# A minibinder for the strand and helix of a UspA family protein

Let's begin with the surface that the binder covers. Our target is a nucleotide-binding universal stress protein of the UspA family, from Actinomycetota. Near its C terminus, a proline-containing loop leads into a valine-rich strand and an arginine-bearing tail. Beside that strand lies a helix that presents tryptophan, methionine and leucine among charged residues.

Here is the target: MNEQEHPGPIVVGIDGSVRSVEALRWAADMARLTGAEVHAVTAWEVPVTIMLVPSYTEADYAREARAVLDRAVAEVQESAADVKIEKHLVQQRPALVLGERAENAQMLVLGSHGRGDLPGMHLGSTASYCVHHAPCPVVVVRGRPA

And here is the starting design, a minibinder of 73 residues: MIQIPYKRDGSDYSLEIRESENSILAVFEFDGEKYEVELFFVKGKGNKEKNRELAMRIFNAMIELLKKEEEKQ

Predicted structure:
Amino acid sequence: MNEQEHPGPIVVGIDGSVRSVEALRWAADMARLTGAEVHAVTAWEVPVTIMLVPSYTEADYAREARAVLDRAVAEVQESAADVKIEKHLVQQRPALVLGERAENAQMLVLGSHGRGDLPGMHLGSTASYCVHHAPCPVVVVRGRPA
Amino acid sequence: MIQIPYKRDGSDYSLEIRESENSILAVFEFDGEKYEVELFFVKGKGNKEKNRELAMRIFNAMIELLKKEEEKQ
């Protein structure tokens, strides 16, 4: 069989922002055109400030991250039933996990800003890192300021 | 600078494409709001013609997504 070229997945960074959900929906449409899978990736980590909230645990952060990922995928999957969207929840800095996933991806799709970025920034820190270092093309959905 | 006019139901749309060394930026005005998507290519690994083809396919897909969102269910 002639399987010499197999498109890699389209990797999307999801942090719960409206722009990241828009990026996921955009990626699903692109996957339909290219025959690719979509890998929806949410990276999470325990902030240093956890000591300020003693009853809040690592598991609480993981659960919150899972809810973010599940909700984003469920919303997009309603209109993209014919696209395979895999969910990936990874405890790691966003830029690092996205860079690793990009090694085998046909493209990486991100919102221009994440939840922790300042509104006036030209490009958020995760997106900026990826556009300079990713081993695959990077699509940045900028949208409009909130 | 490349402009691709797009008109729907008498409304004014525009798609402006700006090329730079390692990226192609699409600026789309839709529903009174600006919407920007920028495609960054892997530095030093591209055929300019293939990169442009990829960008046009991506931006056409963006237009189709916006049309579907406007065509409410």

Every structure and effect here is a prediction, and none rests on a binding measurement.

At the start, the binder's fourth strand forms backbone hydrogen bonds with the target's strand, from V138 to G143. The binder's helix lies across the target's W26, D29 and M30. Each new design is made from the best design so far and compared with it, and substitutions are always in the binder.

## The helix face and the neighbouring sheet

We begin with I58L, which leaves computed binding about where it was. In the binder's helix, isoleucine rests against the target's W26 and M30. Leucine keeps both and reaches the target's M107, while the binder's V37 also meets that tryptophan. An aliphatic side chain of the same size seems to serve equally well, and the extra contacts bring no clear benefit. We keep the starting design.

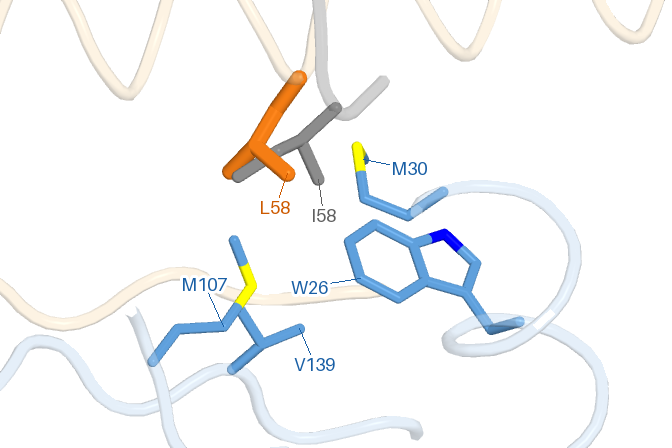
I58L beside target W26, M30, M107 and V139, with the old side chain in gray, the new one in orange and the target's residues in blue. Each close-up shows one of several predicted models, with close polar atoms joined by dashes; the text goes by what most predictions agree on, which may be fewer bonds.

Next come L25F, E38R and M62E together, and the predicted loss is large. Beforehand, L25 on the third strand grazes the target's R142, E38 on the fourth forms a salt bridge with that arginine, and M62 in the helix lies against the target's W26. Afterwards, the binder cannot be placed reliably. Arginine facing arginine could be responsible, as could a charge beside tryptophan, but we cannot separate the effects.

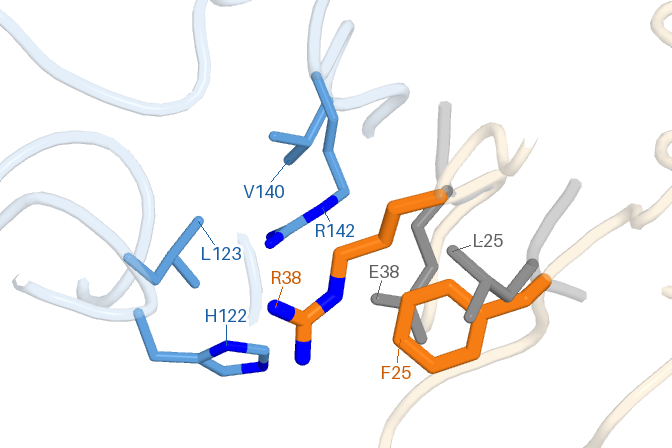
E38R and L25F, with target H122, L123, V140 and R142.

Pairing F28Y with M62I is predicted to improve binding. On the third strand, F28 has no lasting contact with the target, whereas tyrosine just reaches the target's W26. In the helix, isoleucine touches that tryptophan more lightly than methionine does, and the binder's V37 now settles against the target's W26 and V141. The fit around the tryptophan may be better overall, though neither substitution can claim the credit alone. Both are carried forward.

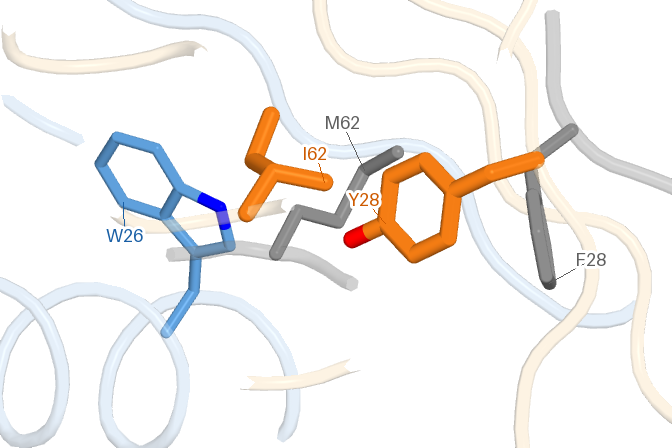
M62I and F28Y around target W26.

## The paired strands and their surroundings

With Y35L and F40M, both on the fourth strand, computed binding goes down. Leucine gives up the tyrosine's contact with the target's G143. Methionine, like phenylalanine, touches the target's V131 and V140 and keeps the backbone hydrogen bond to V138. Elsewhere, binder V37 leaves target V141, and binder V42 leaves target P135 and C136. Perhaps one or both rings help to seat the whole strand. We keep neither substitution.

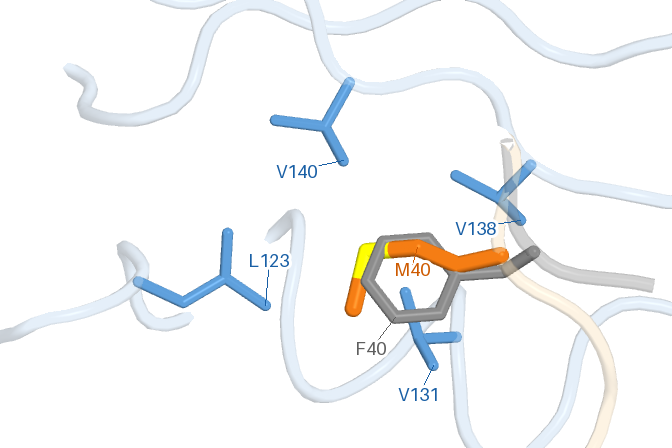
F40M among target L123, V131, V138 and V140.

The combination of K34Y, F40L and K43Q brings a large predicted loss. On the fourth strand, Y34 lies along the target's G143, R144 and P145, a stretch that lysine only skims. In the loop after the strand, position 43 brushes the target's H132 with either side chain. L40 retains the phenylalanine's partners, yet binder V37 and V42 lose the same contacts as in the previous design. Both designs replace F40, which makes it a suspect without proving the case.

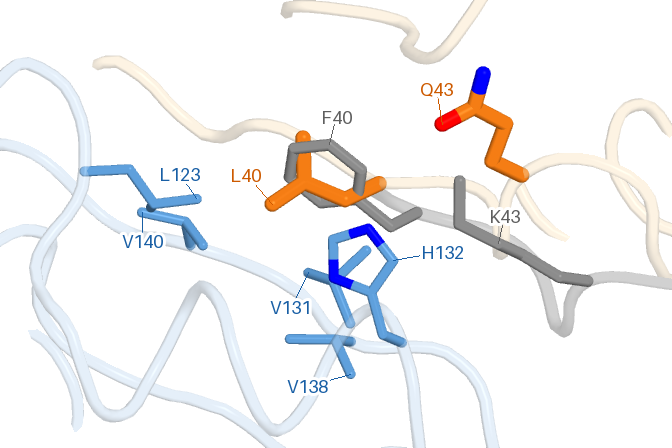
F40L and K43Q, with target L123, V131, H132, V138 and V140.

Now take N51D alone, which gives a predicted gain. Asparagine at this helix position makes no steady contact, and aspartate only brushes the target's P137. More happens elsewhere: binder L39 meets that proline, binder E29 meets the target's terminal A146, and binder G32 forms a backbone hydrogen bond with that alanine. The substitution may help the strands pair over a longer stretch, although its own faint contact does not explain how. D51 joins the best design so far.

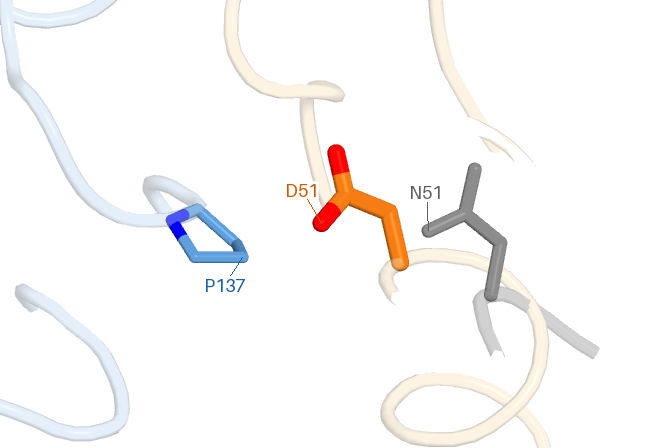
N51D next to target P137.

When Y35F, V37I and K68E are added, computed binding goes up. On the fourth strand, F35 keeps the tyrosine's contacts with the target's V141 and G143, and I37 keeps the valine's contacts with the target's W26 and V141. In the helix, K68 hardly reaches the target's L33, while E68 forms a salt bridge with the target's R32. The charge pair and fuller hydrophobic packing are both plausible contributors. All three substitutions go forward together.

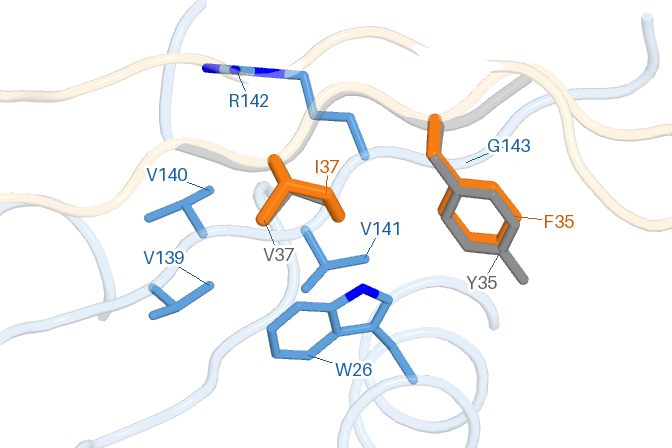
V37I and Y35F, with target W26 and the strand from V139 to G143.

## The helix contacts and the target's tail

G44R with A61D is predicted to impair binding. Loop position 44 has no steady target partner before or after. In the helix, A61 nestles against the target's M30 and L33, but aspartate keeps only the leucine, and the hydrogen bond from binder G32 to target A146 also goes. A likely cost is placing a carboxylate, which prefers water, against a hydrophobic patch. We set this design aside.

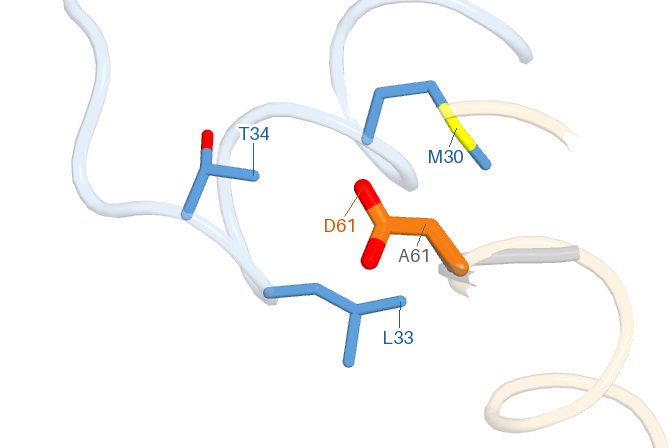
A61D facing target M30, L33 and T34.

The single substitution K34D sends computed binding sharply down. You might expect aspartate to suit a tail carrying arginines. But K34 holds the target's R144 through a backbone hydrogen bond, and D34 merely skims the target's R142, G143 and R144. Binder G32 loses its bond to the tail too, while binder L39 and D51 come away from target P137. Aspartate is generally a poor strand former, so it may unsettle the pairing.

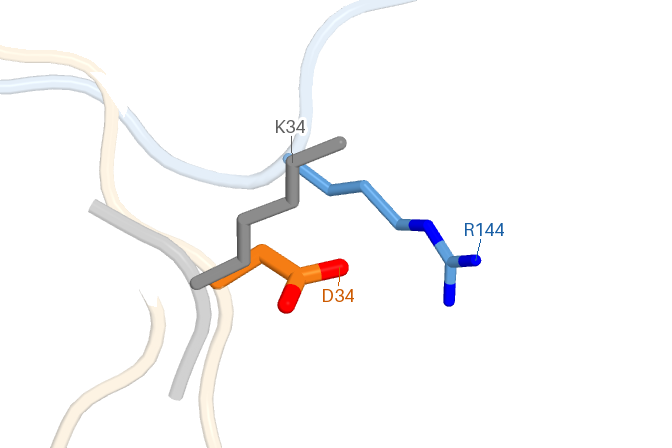
K34D beside target R144.

For I58F, also made alone, the result is a large predicted loss. In the best design so far, I58 touches the target's W26 and M107; phenylalanine keeps the tryptophan but trades the methionine for target V139. Binder Y28 loses the hydrogen bond it now makes to target W26, and binder G32 loses its bond to target A146. New contacts from binder E36 and E38 to target R142 do not compensate. Since leucine was tolerated earlier, the ring is probably too bulky here.

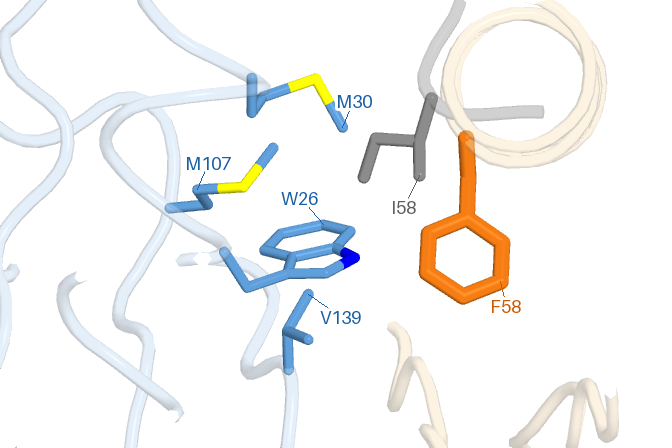
I58F among target W26, M30, M107 and V139.

## The fourth strand and the loop beyond it

Together, E29N, I37Q and L65Y are predicted to impair binding severely. Before the change, E29 on the third strand lightly touches the target's A146, I37 sits against the target's W26 and V141, and L65 in the helix covers the target's D29 and L33. The new design has no dependable bound arrangement. A polar amide in the hydrophobic place of I37 is a reasonable suspect, but the other substitutions may contribute.

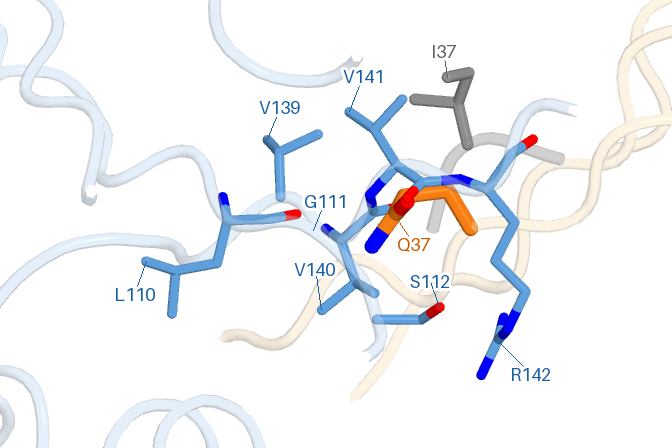
I37Q, with the variant laid onto the earlier design's pose, near target L110 to S112 and V139 to R142.

E36D and V42S leave predicted binding essentially unchanged. On the strand, D36 keeps the backbone hydrogen bond to the target's R142 and adds a salt bridge to R144. In the loop, serine retains the valine's contacts with the target's C136 and P137 but loses P135. Binder K43 gains contacts with target H133 and A134, while binder I62 leaves target M30. These changes may simply cancel, and the best design so far stands.

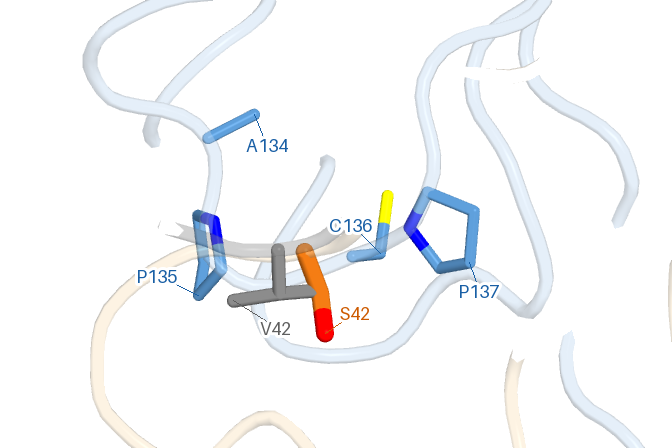
V42S beside target A134, P135, C136 and P137.

What about F40A by itself? Computed binding falls steeply. Phenylalanine lies against the target's V131 and V140, and with alanine there is no trustworthy model of the complex. Alanine could in principle make the same backbone hydrogen bond to target V138, so we can infer that the ring's packing helps to anchor the binder.

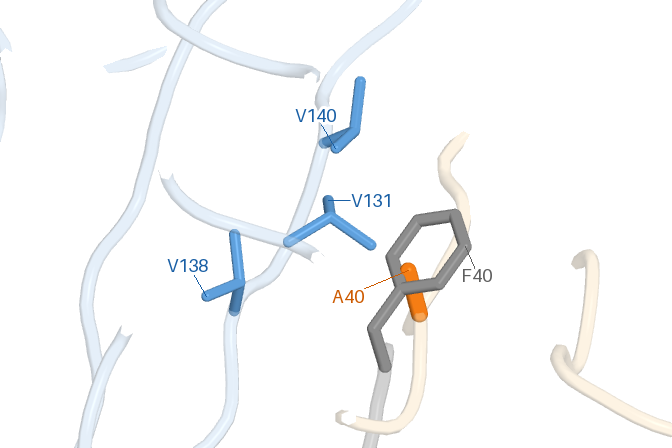
F40A with target V131, V138 and V140.

Combining F40Y and E64D produces a predicted loss. Tyrosine keeps the phenylalanine's valine contacts and backbone bond, while in the helix the shorter D64 loosens the glutamate's contact with target L33. Binder E38 gains a salt bridge to target R142, but binder G32, F35 and D51 all lose contacts. The added hydroxyl may sit poorly among valines, or the shorter acid may be the cost. Neither is retained.

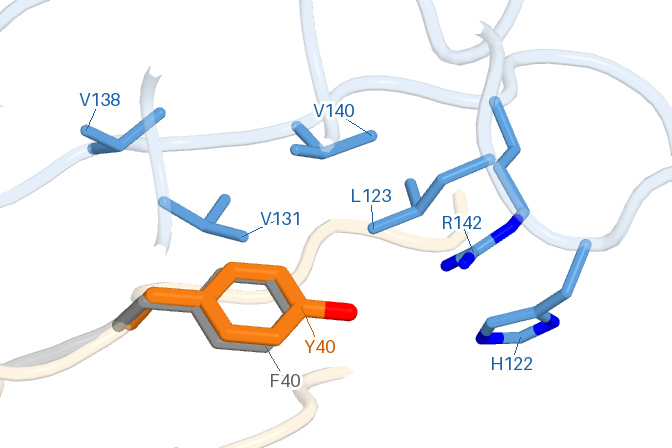
F40Y among target H122, L123, V131, V138, V140 and R142.

With Y28V and E38Y, computed binding goes far down. Y28 offers a hydrogen bond to the target's W26, and E38 pairs through its backbone with the target's V140. Once both are replaced, the binder's position becomes uncertain. Valine cannot supply the tyrosine's reach or hydroxyl, and a ring at position 38 may crowd the interface, but these remain guesses.

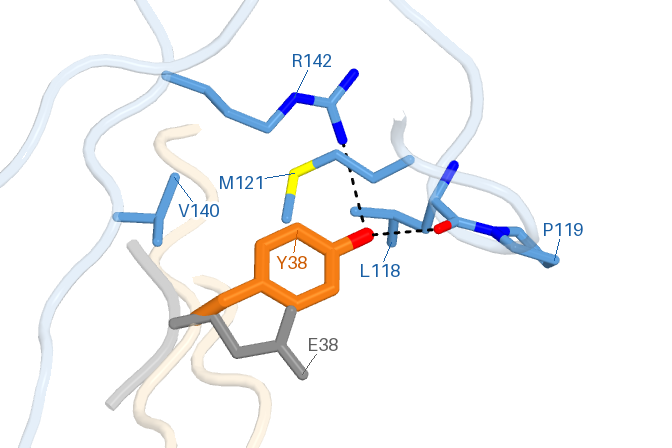
E38Y near target L118, P119, M121, V140 and R142.

## Where helix and strand meet the target

A design carrying K50E, I58V and L65F, all in the helix, shows a large predicted loss. Position 50 has no steady target contact either way. V58 keeps the target's W26 but exchanges M107 for M30. Where L65 covers the target's D29 and L33, F65 only grazes the aspartate. Binder G32 and K34 also lose their backbone bonds to the target's tail. Too little bulk at 58, too much at 65, or both, may shift the binder.

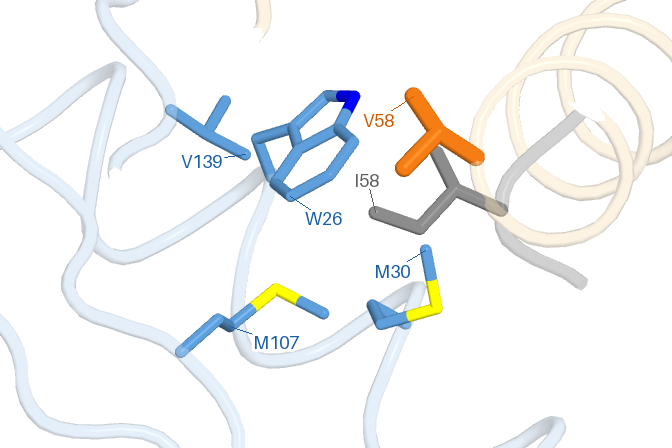
I58V among target W26, M30, M107 and V139.

E33A and L39R, on the fourth strand, are predicted to impair binding greatly. E33 touches the target's R144 and lies near the like-charged target E22, while L39 rests on the target's P137 and V139. No reliable placement emerges for the new design. Any relief from removing the repulsion is plausibly outweighed by putting arginine into a hydrophobic site, though neither substitution is tested alone.

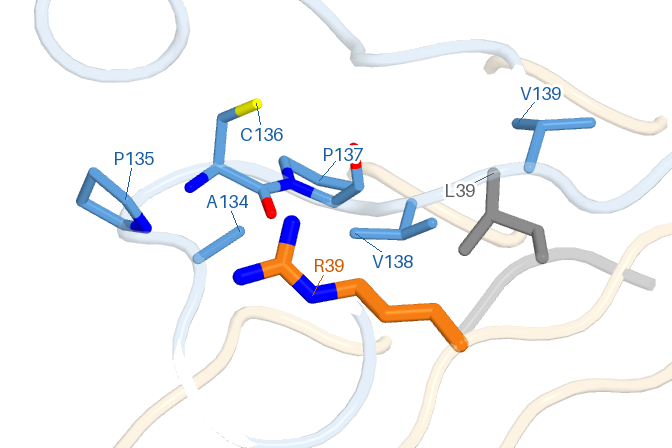
L39R, with the variant laid onto the earlier design's pose, beside target A134 to V139.

With E16R, N47S and A61D, computed binding goes down. Position 16 on the second strand and position 47 in a loop make no lasting target contact in either form. D61 again keeps the target's L33 and loses M30, and binder G32 and F35 lose contacts as well. Seeing a loss with A61D in different company strengthens the inference that aspartate is unwelcome here.

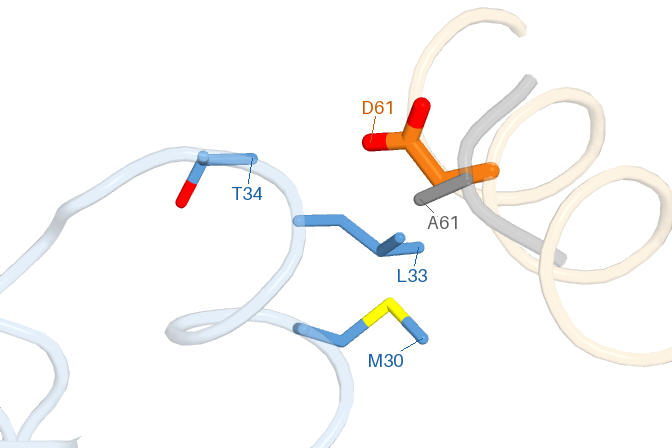
A61D beside target M30, L33 and T34.

## The whole interface

The best design overall carries F28Y, Y35F, V37I, N51D, M62I and K68E. It shows a large predicted gain over the start, and its interface is modelled with confidence.

Its sequence is: MIQIPYKRDGSDYSLEIRESENSILAVYEFDGEKFEIELFFVKGKGNKEKDRELAMRIFNAIIELLKEEEEKQ

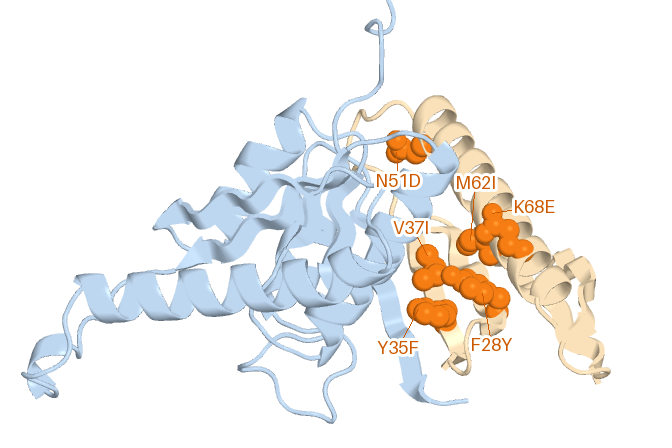
The final complex, with the target in pale blue, the binder in pale orange and the side chains that differ from the start as orange spheres.

So what does this target want from a binder? The predictions favor, first, a long run of backbone pairing, with binder positions 32, 34, 36, 38 and 40 bonded to target A146, R144, R142, V140 and V138. Hydrophobic side chains support that pairing. The clearest case is binder F40, against target V131 and V140, where every design with a replacement fares worse. Binder F35, I37 and L39 together cover target V141, W26, V139 and P137.

On the binder's helix, the predictions favor a medium aliphatic residue at 58, a small nonpolar one at 61 and leucine at 65, although the last two are only varied alongside other substitutions. Aspartate at 51 gives a predicted gain on its own. Tyrosine at 28 in the sheet, bonded to target W26, and glutamate at 68, paired with target R32, each belong to a favorable combination.

The predictions argue most directly against aspartate at binder position 34, phenylalanine at 58 and alanine at 40. More tentatively, they discourage polar or charged side chains at 37, 39 and 61. Extra salt bridges to the target's tail do not ensure a predicted gain, so the priority is to keep the strands paired and the hydrophobic side chains well fitted.